Client: What is the target?

Consultant: It is a DUF3783 domain-containing protein from Robinsoniella, possibly just one domain of it. Every structure and effect on binding discussed here is computed rather than measured.

Client: The target sequence is: MKSSTCVLLYGLKDTPKGEKVKAVLKKMGIEAKDIPLEEYYQPIGLLAGIPGFQKEERKYTGGGFPDEMMVMHLNSSQVDALLARFRQEGVERIDLKAIITEFNRSWNSLQLYLELHKEHETMTRRNP

My starting minibinder, 78 residues long, is: MRELTPEEALEKLKSPEVQEYLAKKEPGLAERIIKKVEKAAKEGDPSAKFLFREDKDGILLLILVDDLIYRIKAKKKR

Where does it sit?

Consultant: Its strands lie against the target helix bearing E115, E119 and M123. Its third helix meets target S76 and D80, and a loop reaches target R93 and K97.

Client: Can I order I69L without worrying about losing binding?

Consultant: No, binding is predicted to drop. Binder I69, on the third strand, rests against target E119 and M123. With leucine, the complex cannot be placed reliably. Isoleucine branches close to the backbone and favors strands, so shape may matter here as well as hydrophobicity.

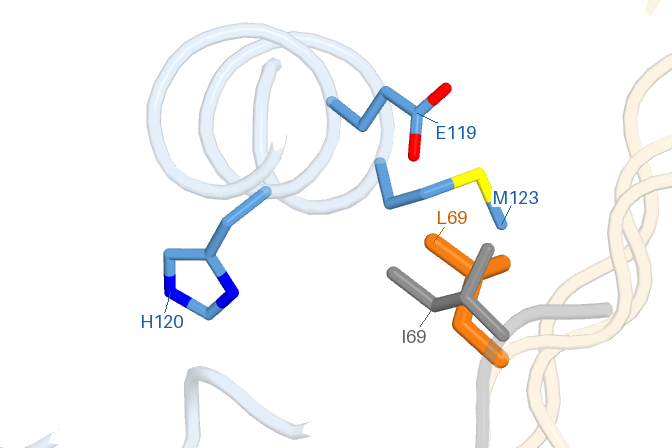
I69L near target E119, H120 and M123, with the old side chain gray, the new one orange and target residues blue. The close-ups each come from a single predicted structure, whose polar contacts are dashed; the description keeps to bonds found in a majority of the models.

Client: How does L62F alter the interaction?

Consultant: Predicted binding is about unchanged. Binder L62, on the second strand, touches target M123. The phenylalanine mutant has no dependable modelled arrangement, so I cannot say where its ring goes. The starting design remains the running best.

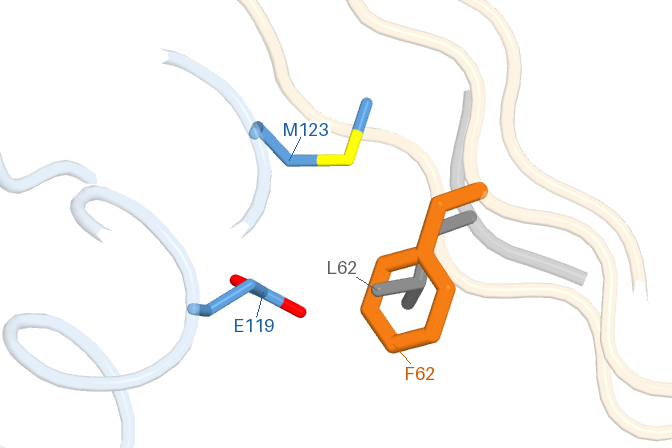
L62F beside target E119 and M123.

Client: With D67K and Y70R, does the binder become less sticky?

Consultant: Yes, less sticky, by prediction. Binder loop residue D67 forms a salt bridge with target R93 and a backbone hydrogen bond to K97, while Y70, on the third strand, only grazes target D80. The mutant's placement is uncertain. Lysine could be repelled by R93, but either mutation might be responsible.

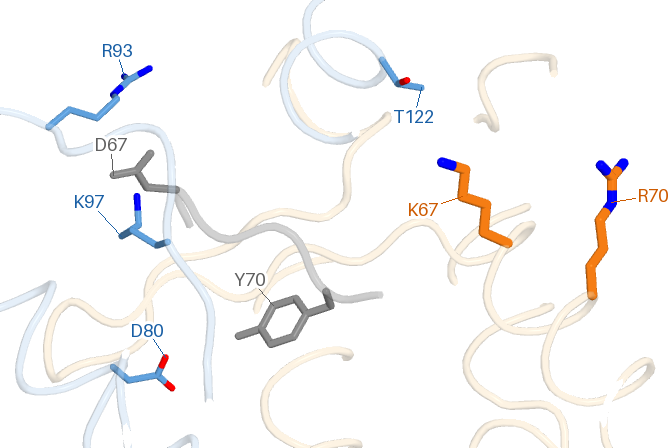
D67K and Y70R laid onto the earlier pose, with target D80, R93, K97 and T122.

Client: Do K25I and K49R together weaken the interaction?

Consultant: No, it is predicted to tighten greatly, and this mutant becomes the running best. In the binder's second helix, K25 hardly reaches target T101 and F103, whereas isoleucine packs against both. Binder Y21 and K24 also settle onto F103, and R71 onto target E119.

On the binder's first strand, K49 touches target M123 and hydrogen bonds to its backbone. Arginine keeps this and also bonds to the T122 backbone. A nonpolar side chain plausibly suits the aromatic F103, and arginine offers more hydrogen bond donors, but the gain belongs to the pair.

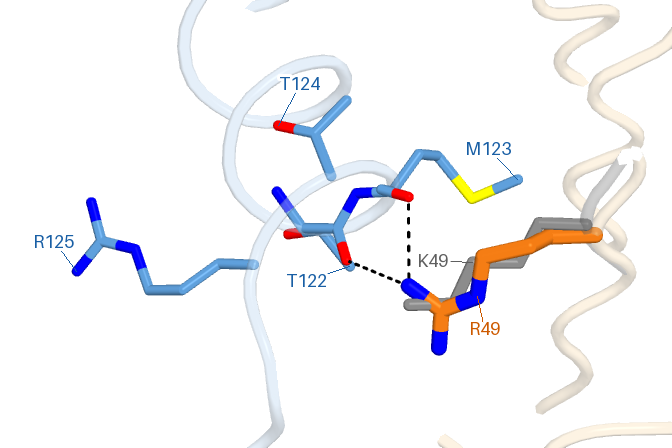
K49R beside target T122, M123, T124 and R125.

Client: If I introduce K39R, does binding go down?

Consultant: No, it is expected to hold steady. Neither side chain at this position in the binder's third helix makes lasting contact with the target. K39 stays.

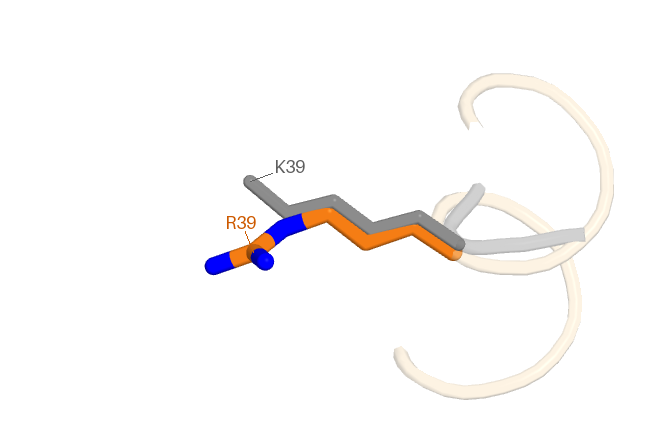
K39R, with no target residue close enough to draw.

Client: Should a mutant with L64F and R71K bind worse than the running best?

Consultant: No, it is predicted to bind about the same, and is not kept. Phenylalanine on the binder's second strand touches target M123, as leucine does. Lysine on the third strand preserves arginine's salt bridges to target E115 and E119, suggesting that either positive side chain can serve there.

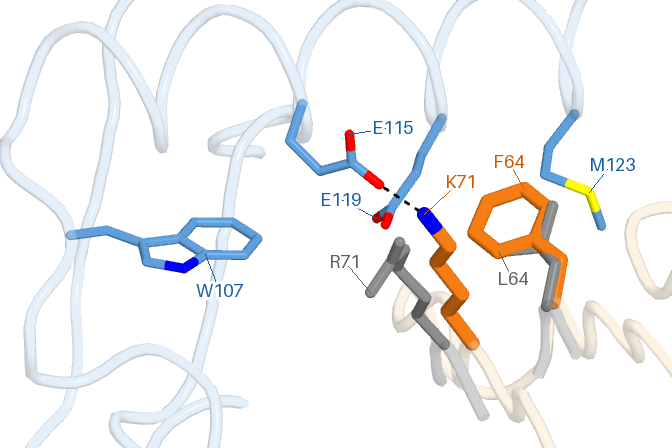
R71K and L64F with target W107, E115, E119 and M123.

Client: Is R49L safe to order?

Consultant: No, predicted binding falls sharply. Leucine still touches target M123, but cannot replace arginine's hydrogen bonds to the T122 and M123 backbone. New contacts from binder M1 and L51 to target R126 do not compensate. Since lysine also bonds to that backbone, I infer that the helix end wants a hydrogen bond donor, perhaps a positively charged one.

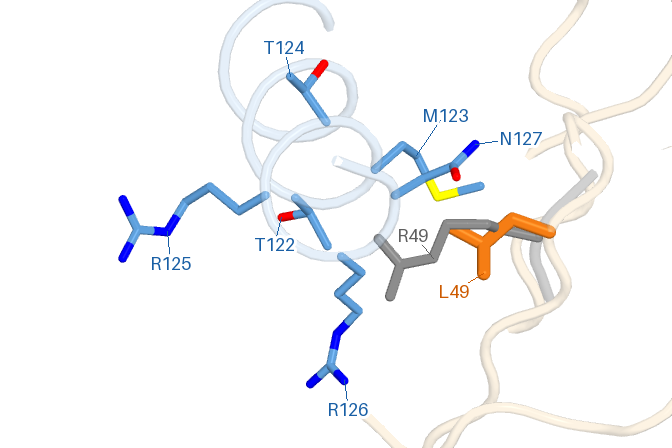
R49L near the target stretch from T122 to N127.

Client: What do R32L and L51F do to the interaction?

Consultant: It is diminished in the prediction. Binder R32, in the third helix, hydrogen bonds to target S76, touches S77 and forms a salt bridge with D80. Leucine merely rests against S76 and D80. On the first strand, F51 keeps leucine's contact with target M123 but loses T122.

Binder E26 also loses its hydrogen bonds to S76, and I25 leaves target T101, although binder G28, L29 and L68 gain contacts with target S76, I99 and K97, respectively. The disrupted polar network is a plausible cause, but neither mutation is tested alone.

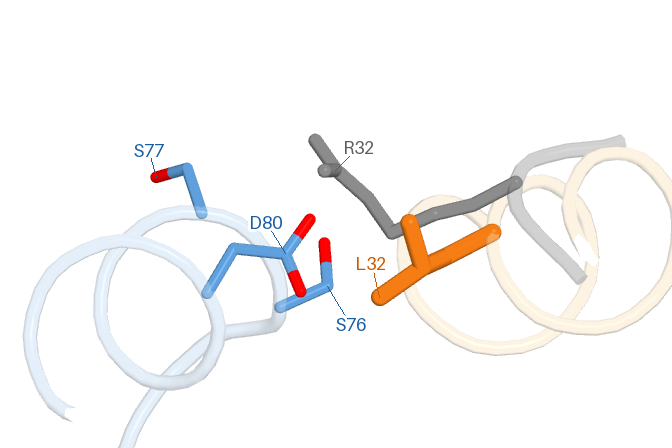
R32L beside target S76, S77 and D80.

Client: Does L68M make the binder less sticky?

Consultant: No, it is predicted to become stickier, so L68M joins K25I and K49R in the running best. On the binder's third strand, leucine touches target V79 and L83. Methionine instead reaches target M72, K97, A98 and I99. Its longer, flexible chain probably fits this largely nonpolar strand surface better than branched leucine does.

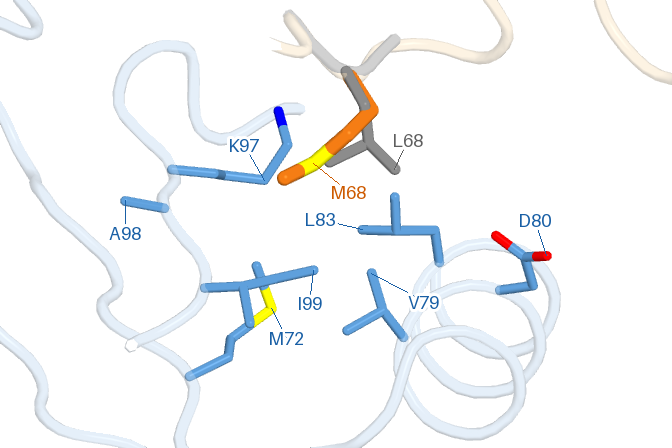
L68M among target M72, V79, L83, K97, A98 and I99.

Client: Does K36F weaken the interaction?

Consultant: Yes, the predicted weakening is large. Binder K36, in the third helix, forms a salt bridge with target D80, while phenylalanine finds no stable partner. Binder E26 and R32 also lose side-chain hydrogen bonds to target S76. Added packing of binder L29 on target I99 and M68 on L83 does not make up for this. The lysine may help hold the whole polar patch in place.

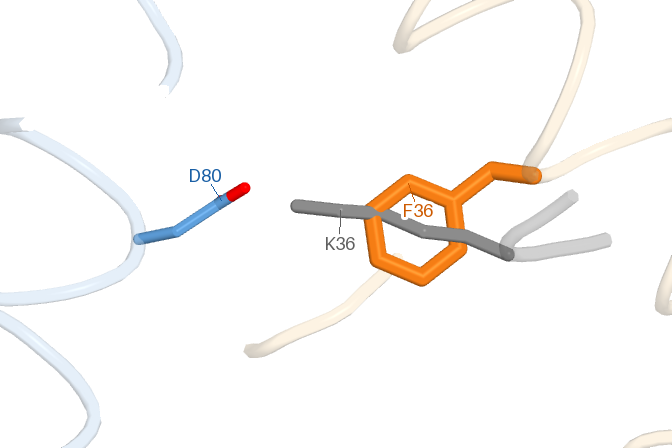
K36F near target D80.

Client: If I introduce D67H with R71K, does binding go down?

Consultant: Yes, it drops steeply in the prediction. In the running best, binder D67 touches target R93 and holds K97 through a salt bridge and a backbone hydrogen bond. The binder now shifts, and neither H67 nor K71 keeps a lasting contact. The bridges to target E115 and E119 vanish, and binder M68 leaves target M72, A98 and I99. R71K is tolerated alongside L64F, which casts suspicion on D67H without isolating it.

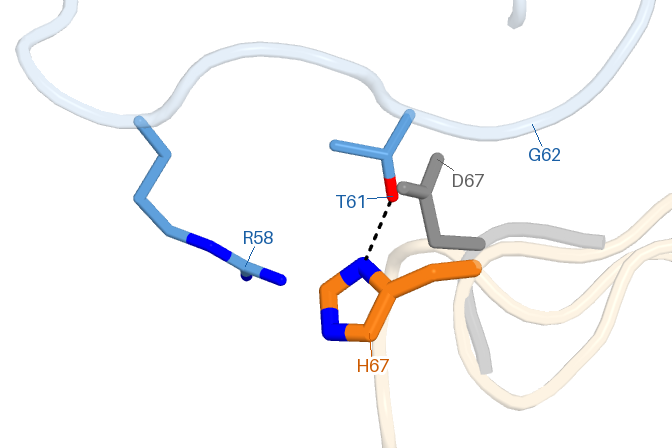
D67H with the old binder laid onto the new pose, near target R58, T61 and G62.

Client: Should L62M bind worse than the running best?

Consultant: No, about the same is expected. Methionine keeps leucine's contact with target M123 and adds E119. Binder M68 meanwhile gains target V79 and L83 but loses A98. These changes bring no clear benefit, so L62 stays.

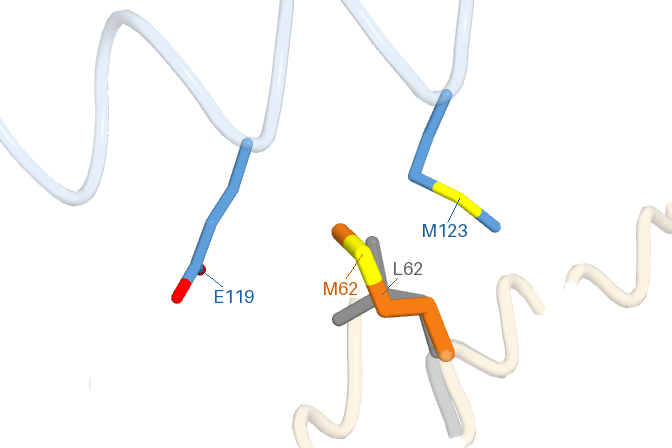
L62M beside target E119 and M123.

Client: Can I order S47E without losing binding?

Consultant: Yes, predicted binding holds steady, though the mutation is not carried forward. Serine in this binder loop has no persistent partner, while glutamate forms a salt bridge with target R93. Binder M68 also trades target A98 for L83. The new bridge may add little because water competes for exposed charges.

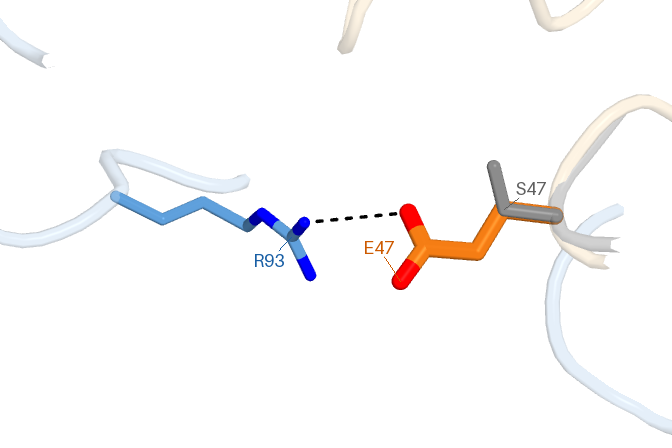
S47E beside target R93.

Client: How do I63V and K73R change the interaction?

Consultant: They leave it essentially unaltered in the prediction. On the binder's second strand, isoleucine and valine both just brush target M123. On the third, neither lysine nor arginine at 73 holds on to the target. Neither mutation is kept.

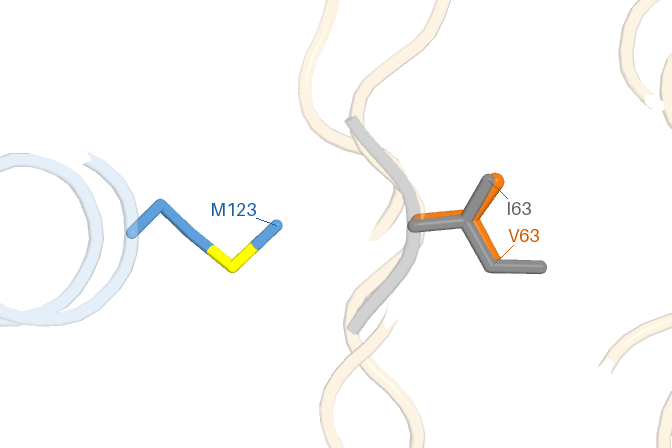
I63V near target M123.

Client: With F50Y and L62M, is the binder less sticky?

Consultant: No, it is modelled as about equally sticky. Position 50, on the binder's first strand, has no regular target contact with either ring. M62 again touches target E119 and M123, with the same rearrangement of binder M68. The tyrosine hydroxyl appears to add nothing, and the running best stands.

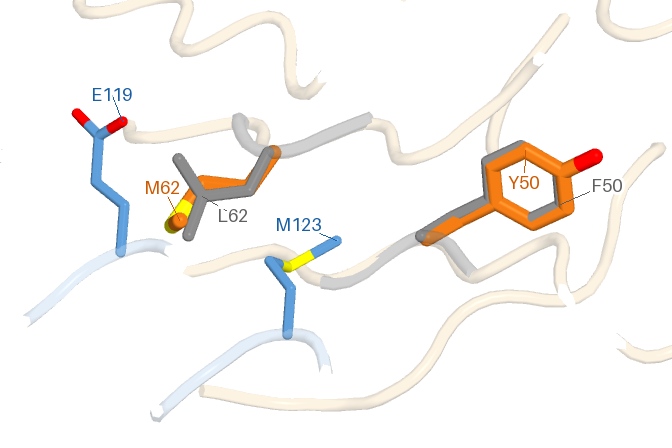
L62M and F50Y, shown with target E119 and M123.

Client: Does D67W weaken the interaction?

Consultant: Yes, it is predicted to weaken it. Tryptophan keeps the contact with target R93 and the backbone hydrogen bond to K97, and adds packing against R87. However, the K97 salt bridge disappears, binder L64 leaves target M123, and M68 leaves A98. Every mutant replacing D67 fares worse, consistent with this basic patch preferring a small acidic side chain.

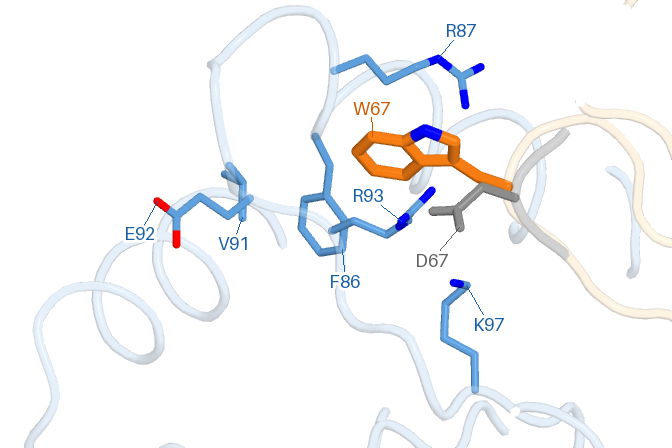
D67W among target F86, R87, R93 and K97.

Client: If I introduce I25V and D66P, does binding go down?

Consultant: Yes, predicted binding falls a long way, and the mutant has no trustworthy placement. Binder I25 packs against target T101 and F103, while loop residue D66 only skims target L83 and R87. Shorter valine could loosen that packing, or proline could distort the loop leading into binder D67 and M68. The two effects cannot be separated.

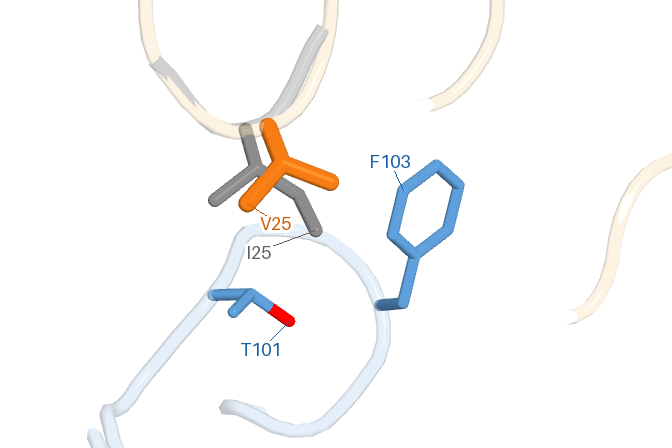
I25V laid onto the earlier pose, with target T101 and F103.

Client: Should I63V alone bind worse than the running best?

Consultant: No, it is expected to bind about the same, so I63 stays. Both side chains make only glancing contact with target M123, so losing a methyl group probably changes little at the interface.

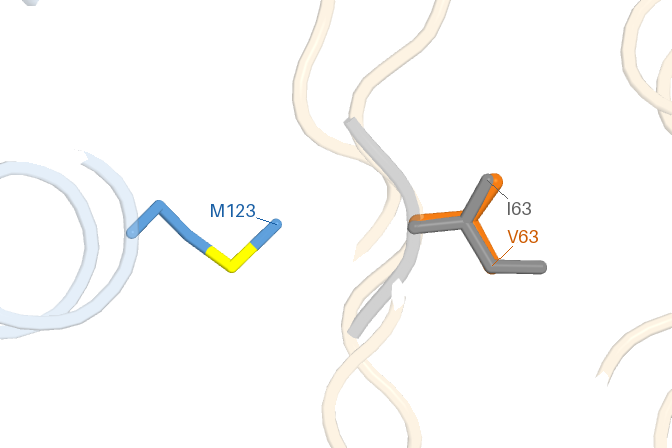
I63V on its own, near target M123.

Client: Which design is best overall?

Consultant: The one carrying K25I, K49R and L68M. It is predicted to bind far better than the start, with a confidently modelled interface.

Its sequence is: MRELTPEEALEKLKSPEVQEYLAKIEPGLAERIIKKVEKAAKEGDPSARFLFREDKDGILLLILVDDMIYRIKAKKKR

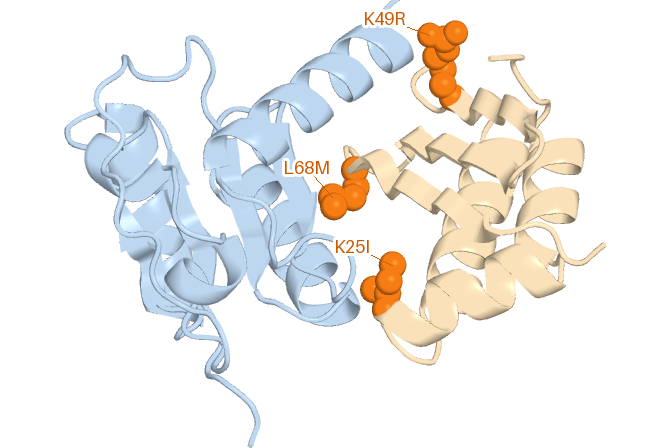
The final complex, with the target pale blue, the binder pale orange and the side chains changed from the start as orange spheres.

Client: What does this target want from a binder?

Consultant: The predictions favor nonpolar packing held in place by specific polar contacts. For packing, they favor methionine at binder 68 against target M72 and K97 to I99, and isoleucine at 69 beside target M123, which binder L51, L62 and L64 also cover. Isoleucine at binder 25 suits target T101 and F103, though its contribution is never isolated.

For polar contacts, they favor arginine at binder 49 for the backbone around target M123, and aspartate at 67 near target R93 and K97. Binder E26, R32 and K36 engage target S76 and D80, while a positive side chain at binder 71 meets target E115 and E119.

They argue against hydrophobic replacements for binder K36, R49 or D67, and against leucine at 69. Mutants containing R32L or D66P also fare worse, though always with a second mutation. Conservative swaps at the margins, or an extra salt bridge from binder 47, bring no clear predicted gain.